The target was an ester cyclase from Paenibacillaceae, possibly one domain of the full protein: MTADYIDHAYQPHTVDGLKQMAIVLNTAFPDQYSTINEIIAQGDKVMVRMIMRGTHLGEFRGTAPTGNRIEATIYREYVIRDGQIAEHWALFDTAMLLRQIGAQLSFDNACKIKKD

The starting binder was a nanobody of 125 residues: EVQLLESGGGLVQPGGSLRLSCAASGRTSSINTMGWFRQAPGKGREFVATIKLIIDLTYYGDSVKGRFTISRDNSKNTAYLQMNSLRAEDTAVYYCAAPGPIVLPGKYPEHFGYWGQGTQVTVSS

Predicted complex (target, then binder):
Amino acid sequence: MTADYIDHAYQPHTVDGLKQMAIVLNTAFPDQYSTINEIIAQGDKVMVRMIMRGTHLGEFRGTAPTGNRIEATIYREYVIRDGQIAEHWALFDTAMLLRQIGAQLSFDNACKIKKD
Amino acid sequence: EVQLLESGGGLVQPGGSLRLSCAASGRTSSINTMGWFRQAPGKGREFVATIKLIIDLTYYGDSVKGRFTISRDNSKNTAYLQMNSLRAEDTAVYYCAAPGPIVLPGKYPEHFGYWGQGTQVTVSS
Repeated sequence: MTADYIDHAYQPHTVDGLKQMAIVLNTAFPDQYSTINEIIAQGDKVMVRMIMRGTHLGEFRGTAPTGNRIEATIYREYVIRDGQIAEHWALFDTAMLLRQIGAQLSFDNACKIKKD
Repeated sequence: EVQLLESGGGLVQPGGSLRLSCAASGRTSSINTMGWFRQAPGKGREFVATIKLIIDLTYYGDSVKGRFTISRDNSKNTAYLQMNSLRAEDTAVYYCAAPGPIVLPGKYPEHFGYWGQGTQVTVSS
């Protein structure tokens, strides 16, 4: 990674955010792995679609382990600079993941928009 | 079409240190992760550490966390395992591993398709 790496997906917006998310996922899904479905590159940008797989064996977002198998699609975008990753985005299908472990989607939070 | 070669094993006293190396050759441009596993006599392969090569993210097994460090050479296809504060229970054959080209592995041996022949580490007084 570059010295000025920016993580747009996780907080903090540094490599530490990426590392913290990895800890969360490995705690909840210790057998997790992914397979790449597609890579598209143009210029200094790379887009990847992948599927993360595993078993719900640890706590995730307040839900105790269920033993359920999970599959979640992840889209990632990278900016490459001088052969190194400079920037990273990720979109995780969190709604699908929560349904697979029997967690309820929070409609109240989705319907609570700031007035104006 | 990826070959992995471990080196740096040997006999060491408890509390000592060793550094293992794994050199990758062949079609190394497809390697996204390198990992270390170990196998004590009569046991299965235990996860030790992985490093995701593009983002330099590291993961460690619970029994080695805080004592072992995985790293890599940016200009070479070589991974290193620095083993500190060694204990008798660290005695094992240590294997270097890498996944197939479309697999982004976790920490289970089944996620890895390429394996070295192993290097013996013996911790004994």

Residues are numbered sequentially along each chain, rather than by an antibody scheme. The site combined helix, strand and loop. From the binder's CDR2, I55 lay against target M1 and I85, while L57 and Y59 covered the target's helical residues L18, K19 and A22. In CDR3, I102 and L104 formed backbone hydrogen bonds with target strand residues I36 and S34, and K107, Y108 and H111 rested along target P30, D31 and Y33. Every structure and binding outcome described here was computed rather than measured.

Each design was made from the best one so far, called the template, and compared with it.

## Design 1: D56R

When D56R was introduced, predicted binding weakened sharply. Binder D56 had only grazed target M1, yet with arginine the binder could not be placed reliably. So slight a contact did not explain the loss.

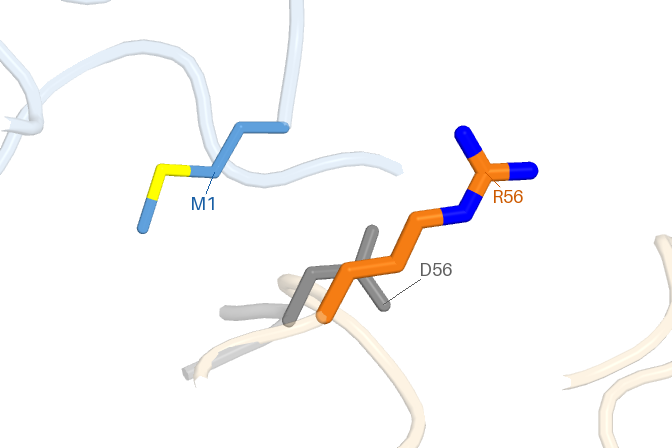
D56R near target M1, laid onto the template's pose, with the old side chain gray, the new one orange and target residues blue. These views use one predicted model apiece and draw its polar contacts as dashes; the discussion ignores those that don't recur across predictions.

## Design 2: L104I

Introducing L104I increased the predicted affinity. Isoleucine kept the backbone hydrogen bond to target S34 and the packing against S34, I36 and M50. The contacts thus offered no explanation, although a β-branched residue may favor the extended backbone needed to pair with a strand. This design became the template.

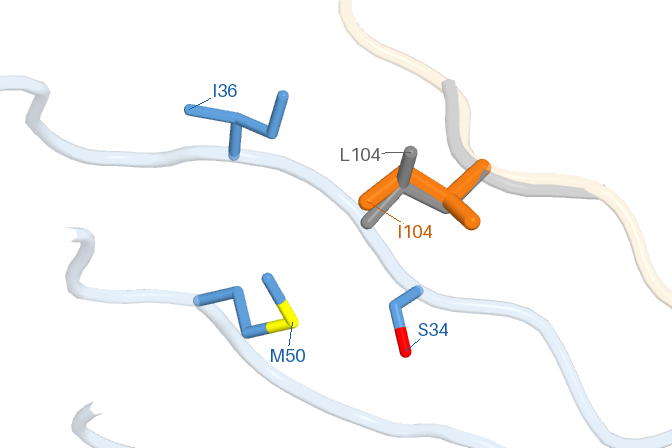
L104I with target S34, I36 and M50.

## Design 3: L57G/P105N

With L57G/P105N, predicted binding went down steeply. Glycine gave up leucine's packing against target L18 and K19 and merely brushed N26. The binder shifted, its I54 and I55 leaving target I85 and its Y59 leaving target A22. New hydrogen bonds, from binder N105 to target Q32 and from binder K52 to target N26 and P30, did not compensate. Neither mutation was tested alone.

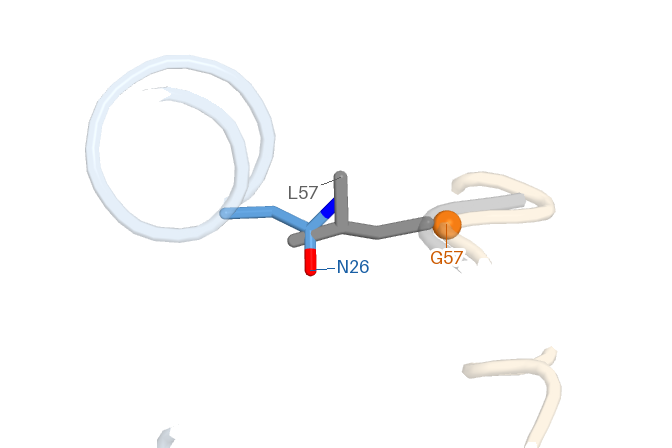
L57G near target N26, with the old binder laid onto the new pose.

## Design 4: L57I/Y108W

The predicted change in binding for L57I/Y108W was a large decrease. Binder L57 had rested on target L18 and K19, and binder Y108 on target P30 and D31, but the variant had no dependable pose. This design alone could not show which mutation was responsible.

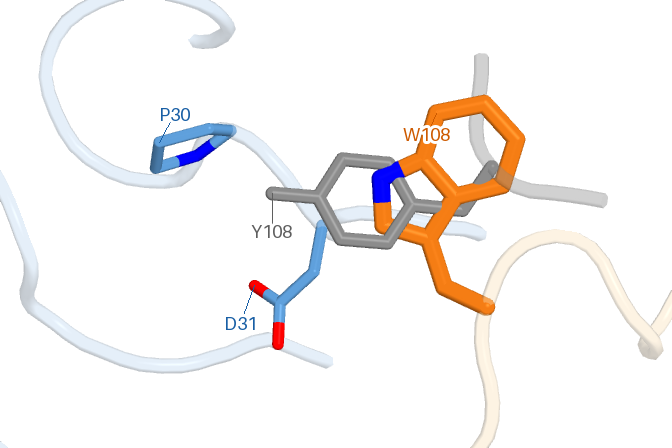
Y108W with target P30 and D31, laid onto the template's pose.

## Design 5: G106D

When G106D was introduced, modelled binding became far weaker. Binder G106 had lightly touched target Q32 and Y33, and with aspartate no convincing complex emerged. A charge may have been costly to accommodate so close to the target.

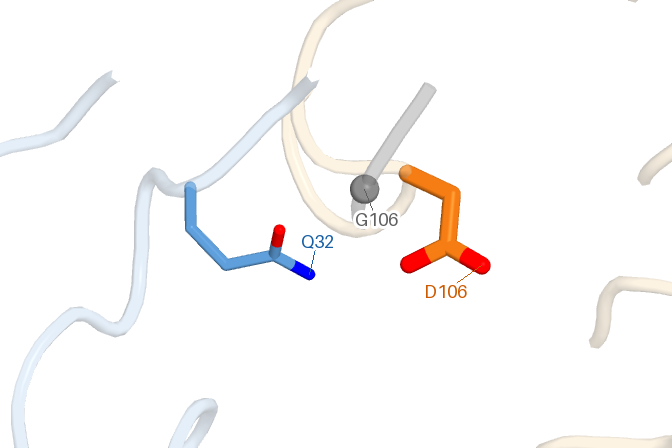
G106D near target Q32, laid onto the template's pose.

## Design 6: Y108W

Introducing Y108W alone greatly decreased the predicted affinity. Tyrosine had fitted against target P30 and D31, whereas tryptophan left the binder's placement uncertain, perhaps because its larger ring did not fit this loop. Y108W was therefore enough to produce a loss like that of design 4, leaving the effect of L57I unknown.

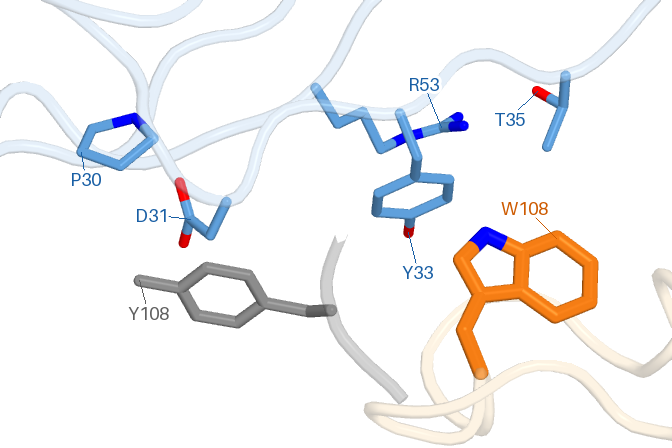
Y108W with target P30, D31, Y33, T35 and R53, laid onto the template's pose.

## Design 7: H111Y

With H111Y, predicted binding fell a long way. Binder H111 had hydrogen-bonded to the backbone of target D31 and leaned on Y33; the variant found no reliable pose. Tyrosine is longer and lacks ring nitrogens, so it probably could not reproduce that arrangement.

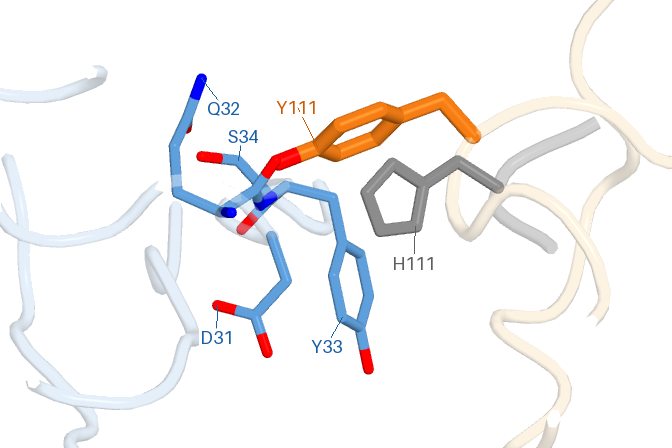
H111Y with target D31, Q32, Y33 and S34, laid onto the template's pose.

## Design 8: Y59E

For Y59E, the computed change in binding was negligible. Glutamate exchanged tyrosine's packing against target A22 for a hydrogen bond to N26, while binder K107 lost its packing against target P30. Gains and losses apparently balanced, and the template kept Y59.

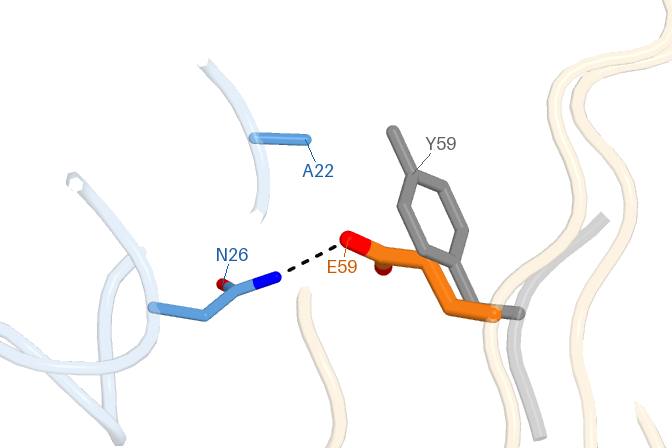
Y59E with target A22 and N26.

## Design 9: I104Y/Y108R

When I104Y/Y108R was introduced, predicted binding weakened greatly. Binder Y104 preserved the contacts with target S34, I36 and M50, but R108 lost those with target P30 and D31. Binder I55 and L57 also parted from target I85 and L18, and Y59 moved from target A22 to N26. Removing the ring at 108 was a plausible cause, though neither mutation was isolated.

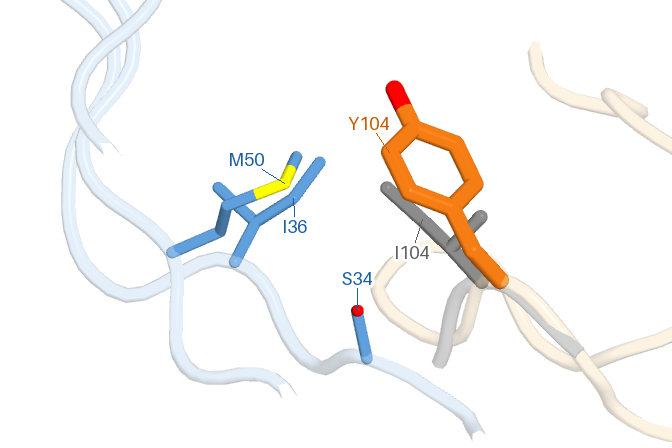
I104Y with target S34, I36 and M50.

## Design 10: G106P

Introducing G106P sharply decreased the computed affinity. Glycine had skimmed target Q32 and Y33, whereas the proline variant could not be positioned with confidence. Proline restricts the backbone and removes an amide hydrogen, either of which might have disturbed CDR3.

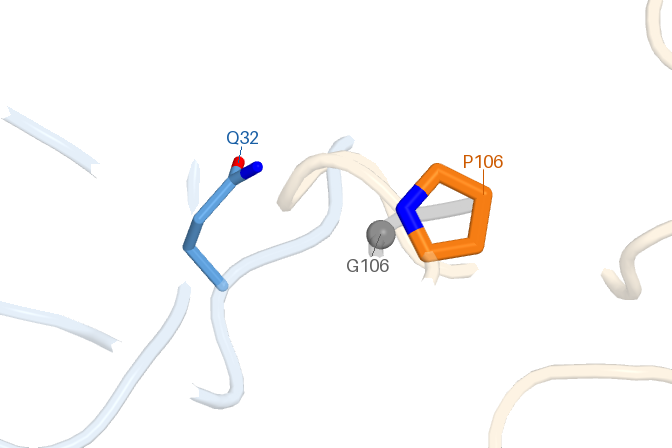
G106P near target Q32, laid onto the template's pose.

## Design 11: L57S

With L57S, predicted binding dropped steeply. Serine lost the packing against target L18 and K19 and scarcely reached N26. The binder shifted as in design 3, releasing target I85 and A22, although its I55 gained contact with target K19. This single mutation suggested that leucine's nonpolar bulk held CDR2 in position on the helix.

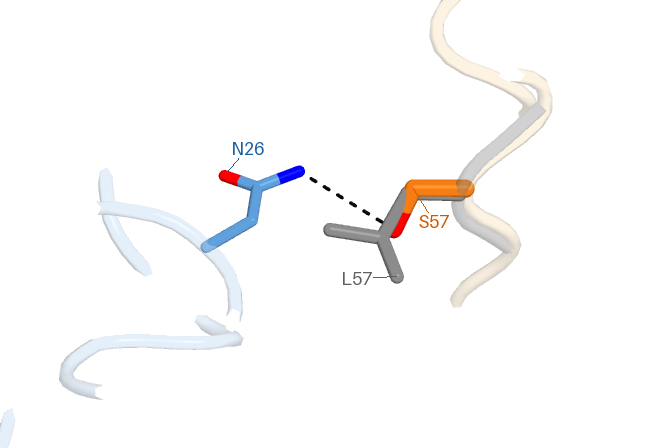
L57S near target N26, with the old binder laid onto the new pose.

## Design 12: I54P/I104H

The predicted effect of I54P/I104H was a large loss of binding. Binder I54 had contacted target I85, and I104 had covered target S34, I36 and M50; the variant gave no trustworthy pose. Proline may have distorted CDR2, or polar histidine may have suited the largely nonpolar patch poorly, but the two effects could not be separated.

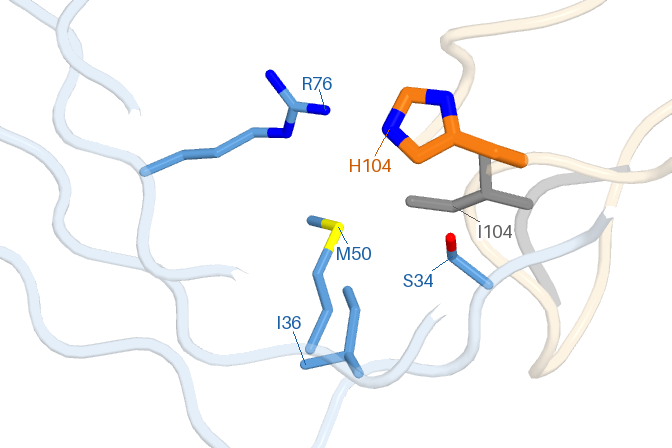
I104H with target S34, I36, M50 and R76.

## Design 13: L53W/G106V

When L53W/G106V was introduced, predicted binding improved. Valine packed against target Q32, which glycine had hardly touched, while neither residue at binder position 53 made a steady contact. Binder Y59 gained packing against target N26, and L57 lost it against target L18.

Valine's new contact was a possible explanation, but an indirect contribution from W53 could not be excluded. Position 106 evidently did not require glycine, so the earlier losses there more likely reflected properties of aspartate and proline. Both mutations entered the template.

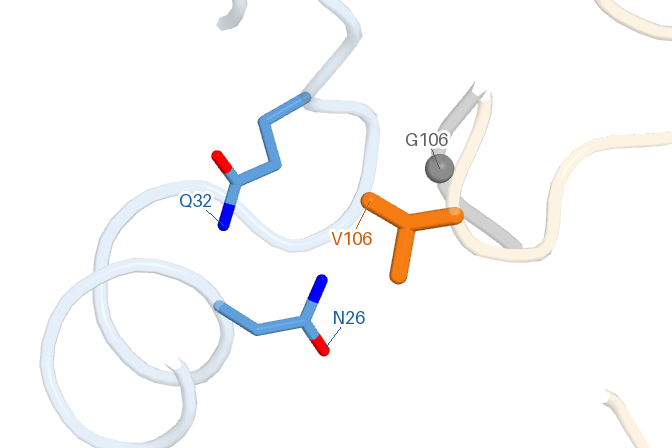
G106V with target N26 and Q32.

## Design 14: I102Y

Introducing I102Y increased the predicted affinity. Tyrosine retained the backbone hydrogen bond with target I36 and also packed against that residue. Its broad ring probably reinforced the strand pairing by covering nonpolar surface. The mutation was carried forward.

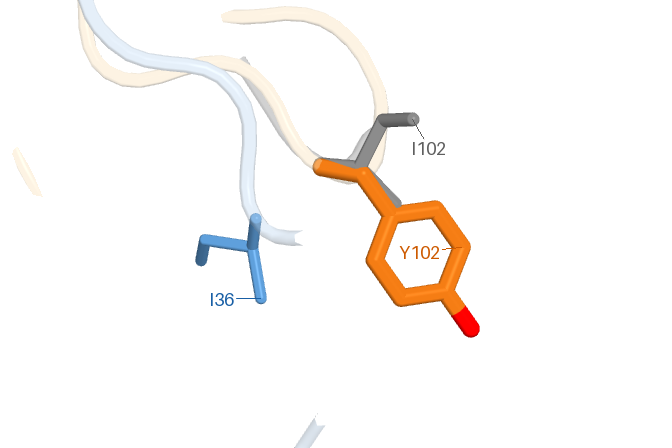
I102Y with target I36.

## Design 15: L57H

With L57H, modelled binding went down sharply. In this template, binder L57 lay against target K19 and I23; histidine instead touched A22 and I23. Binder K107 also lost its hydrogen bond to target N26, and Y108 its packing against target P30. A flat, polar ring seemed a poor substitute for leucine, with effects reaching CDR3.

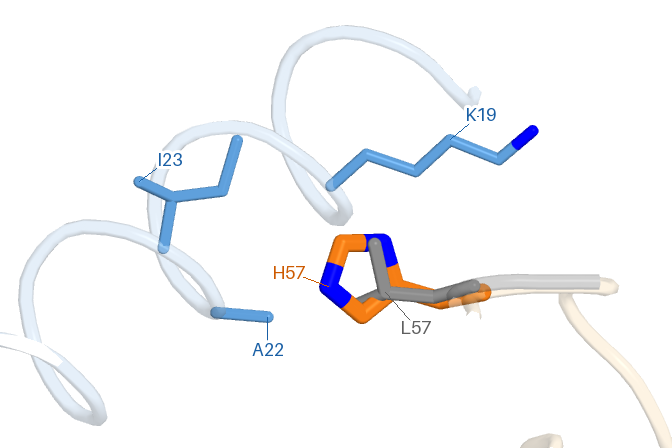
L57H with target K19, A22 and I23.

## Design 16: L57V

The predicted change in binding for L57V was a decrease. Valine contacted target L18 in place of K19 and I23, and binder I55 lost its packing against target V15 and K19 along with its backbone hydrogen bond to K19. The penalty was milder than for serine or histidine, suggesting that nonpolar character helped but leucine's reach also mattered.

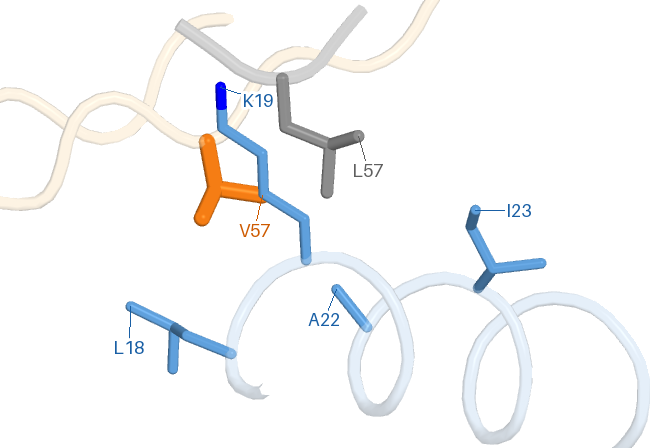
L57V with target L18, K19, A22 and I23.

## The resulting binder

The best design was design 14, which carried L53W/I102Y/L104I/G106V and was predicted to bind far better than the starting nanobody, with a confidently modelled interface.

Its sequence was: EVQLLESGGGLVQPGGSLRLSCAASGRTSSINTMGWFRQAPGKGREFVATIKWIIDLTYYGDSVKGRFTISRDNSKNTAYLQMNSLRAEDTAVYYCAAPGPYVIPVKYPEHFGYWGQGTQVTVSS

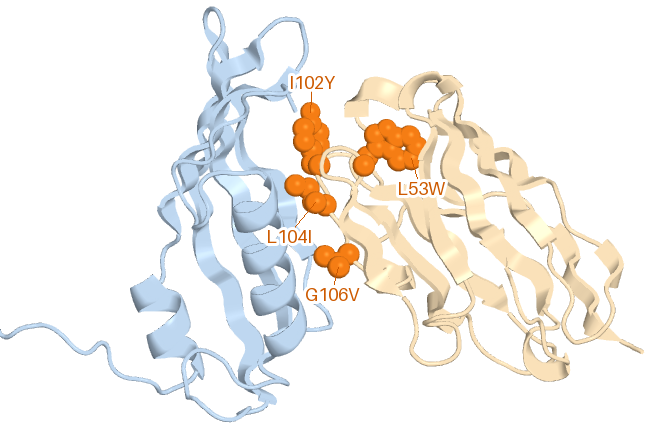
The final complex, with the target pale blue, the binder pale orange and the side chains that differ from the start as orange spheres.

Along the target strand, the predictions favored a CDR3 that paired its backbone with target S34 and I36, with tyrosine at binder position 102 and isoleucine at 104 covering the nonpolar surface. Beside target P30 to Y33, they favored keeping binder Y108 and H111, and valine at 106 in combination with W53. Binder K107, never varied, bridged target N26 and P30.

On the target helix, they favored leucine at binder position 57, reaching target K19 and I23, with nonpolar I54 and I55 alongside. Binder position 59 accepted either tyrosine or glutamate. The predictions argued against shorter or polar residues at 57, larger rings at 108 and 111, arginine at 56, and aspartate or proline at 106.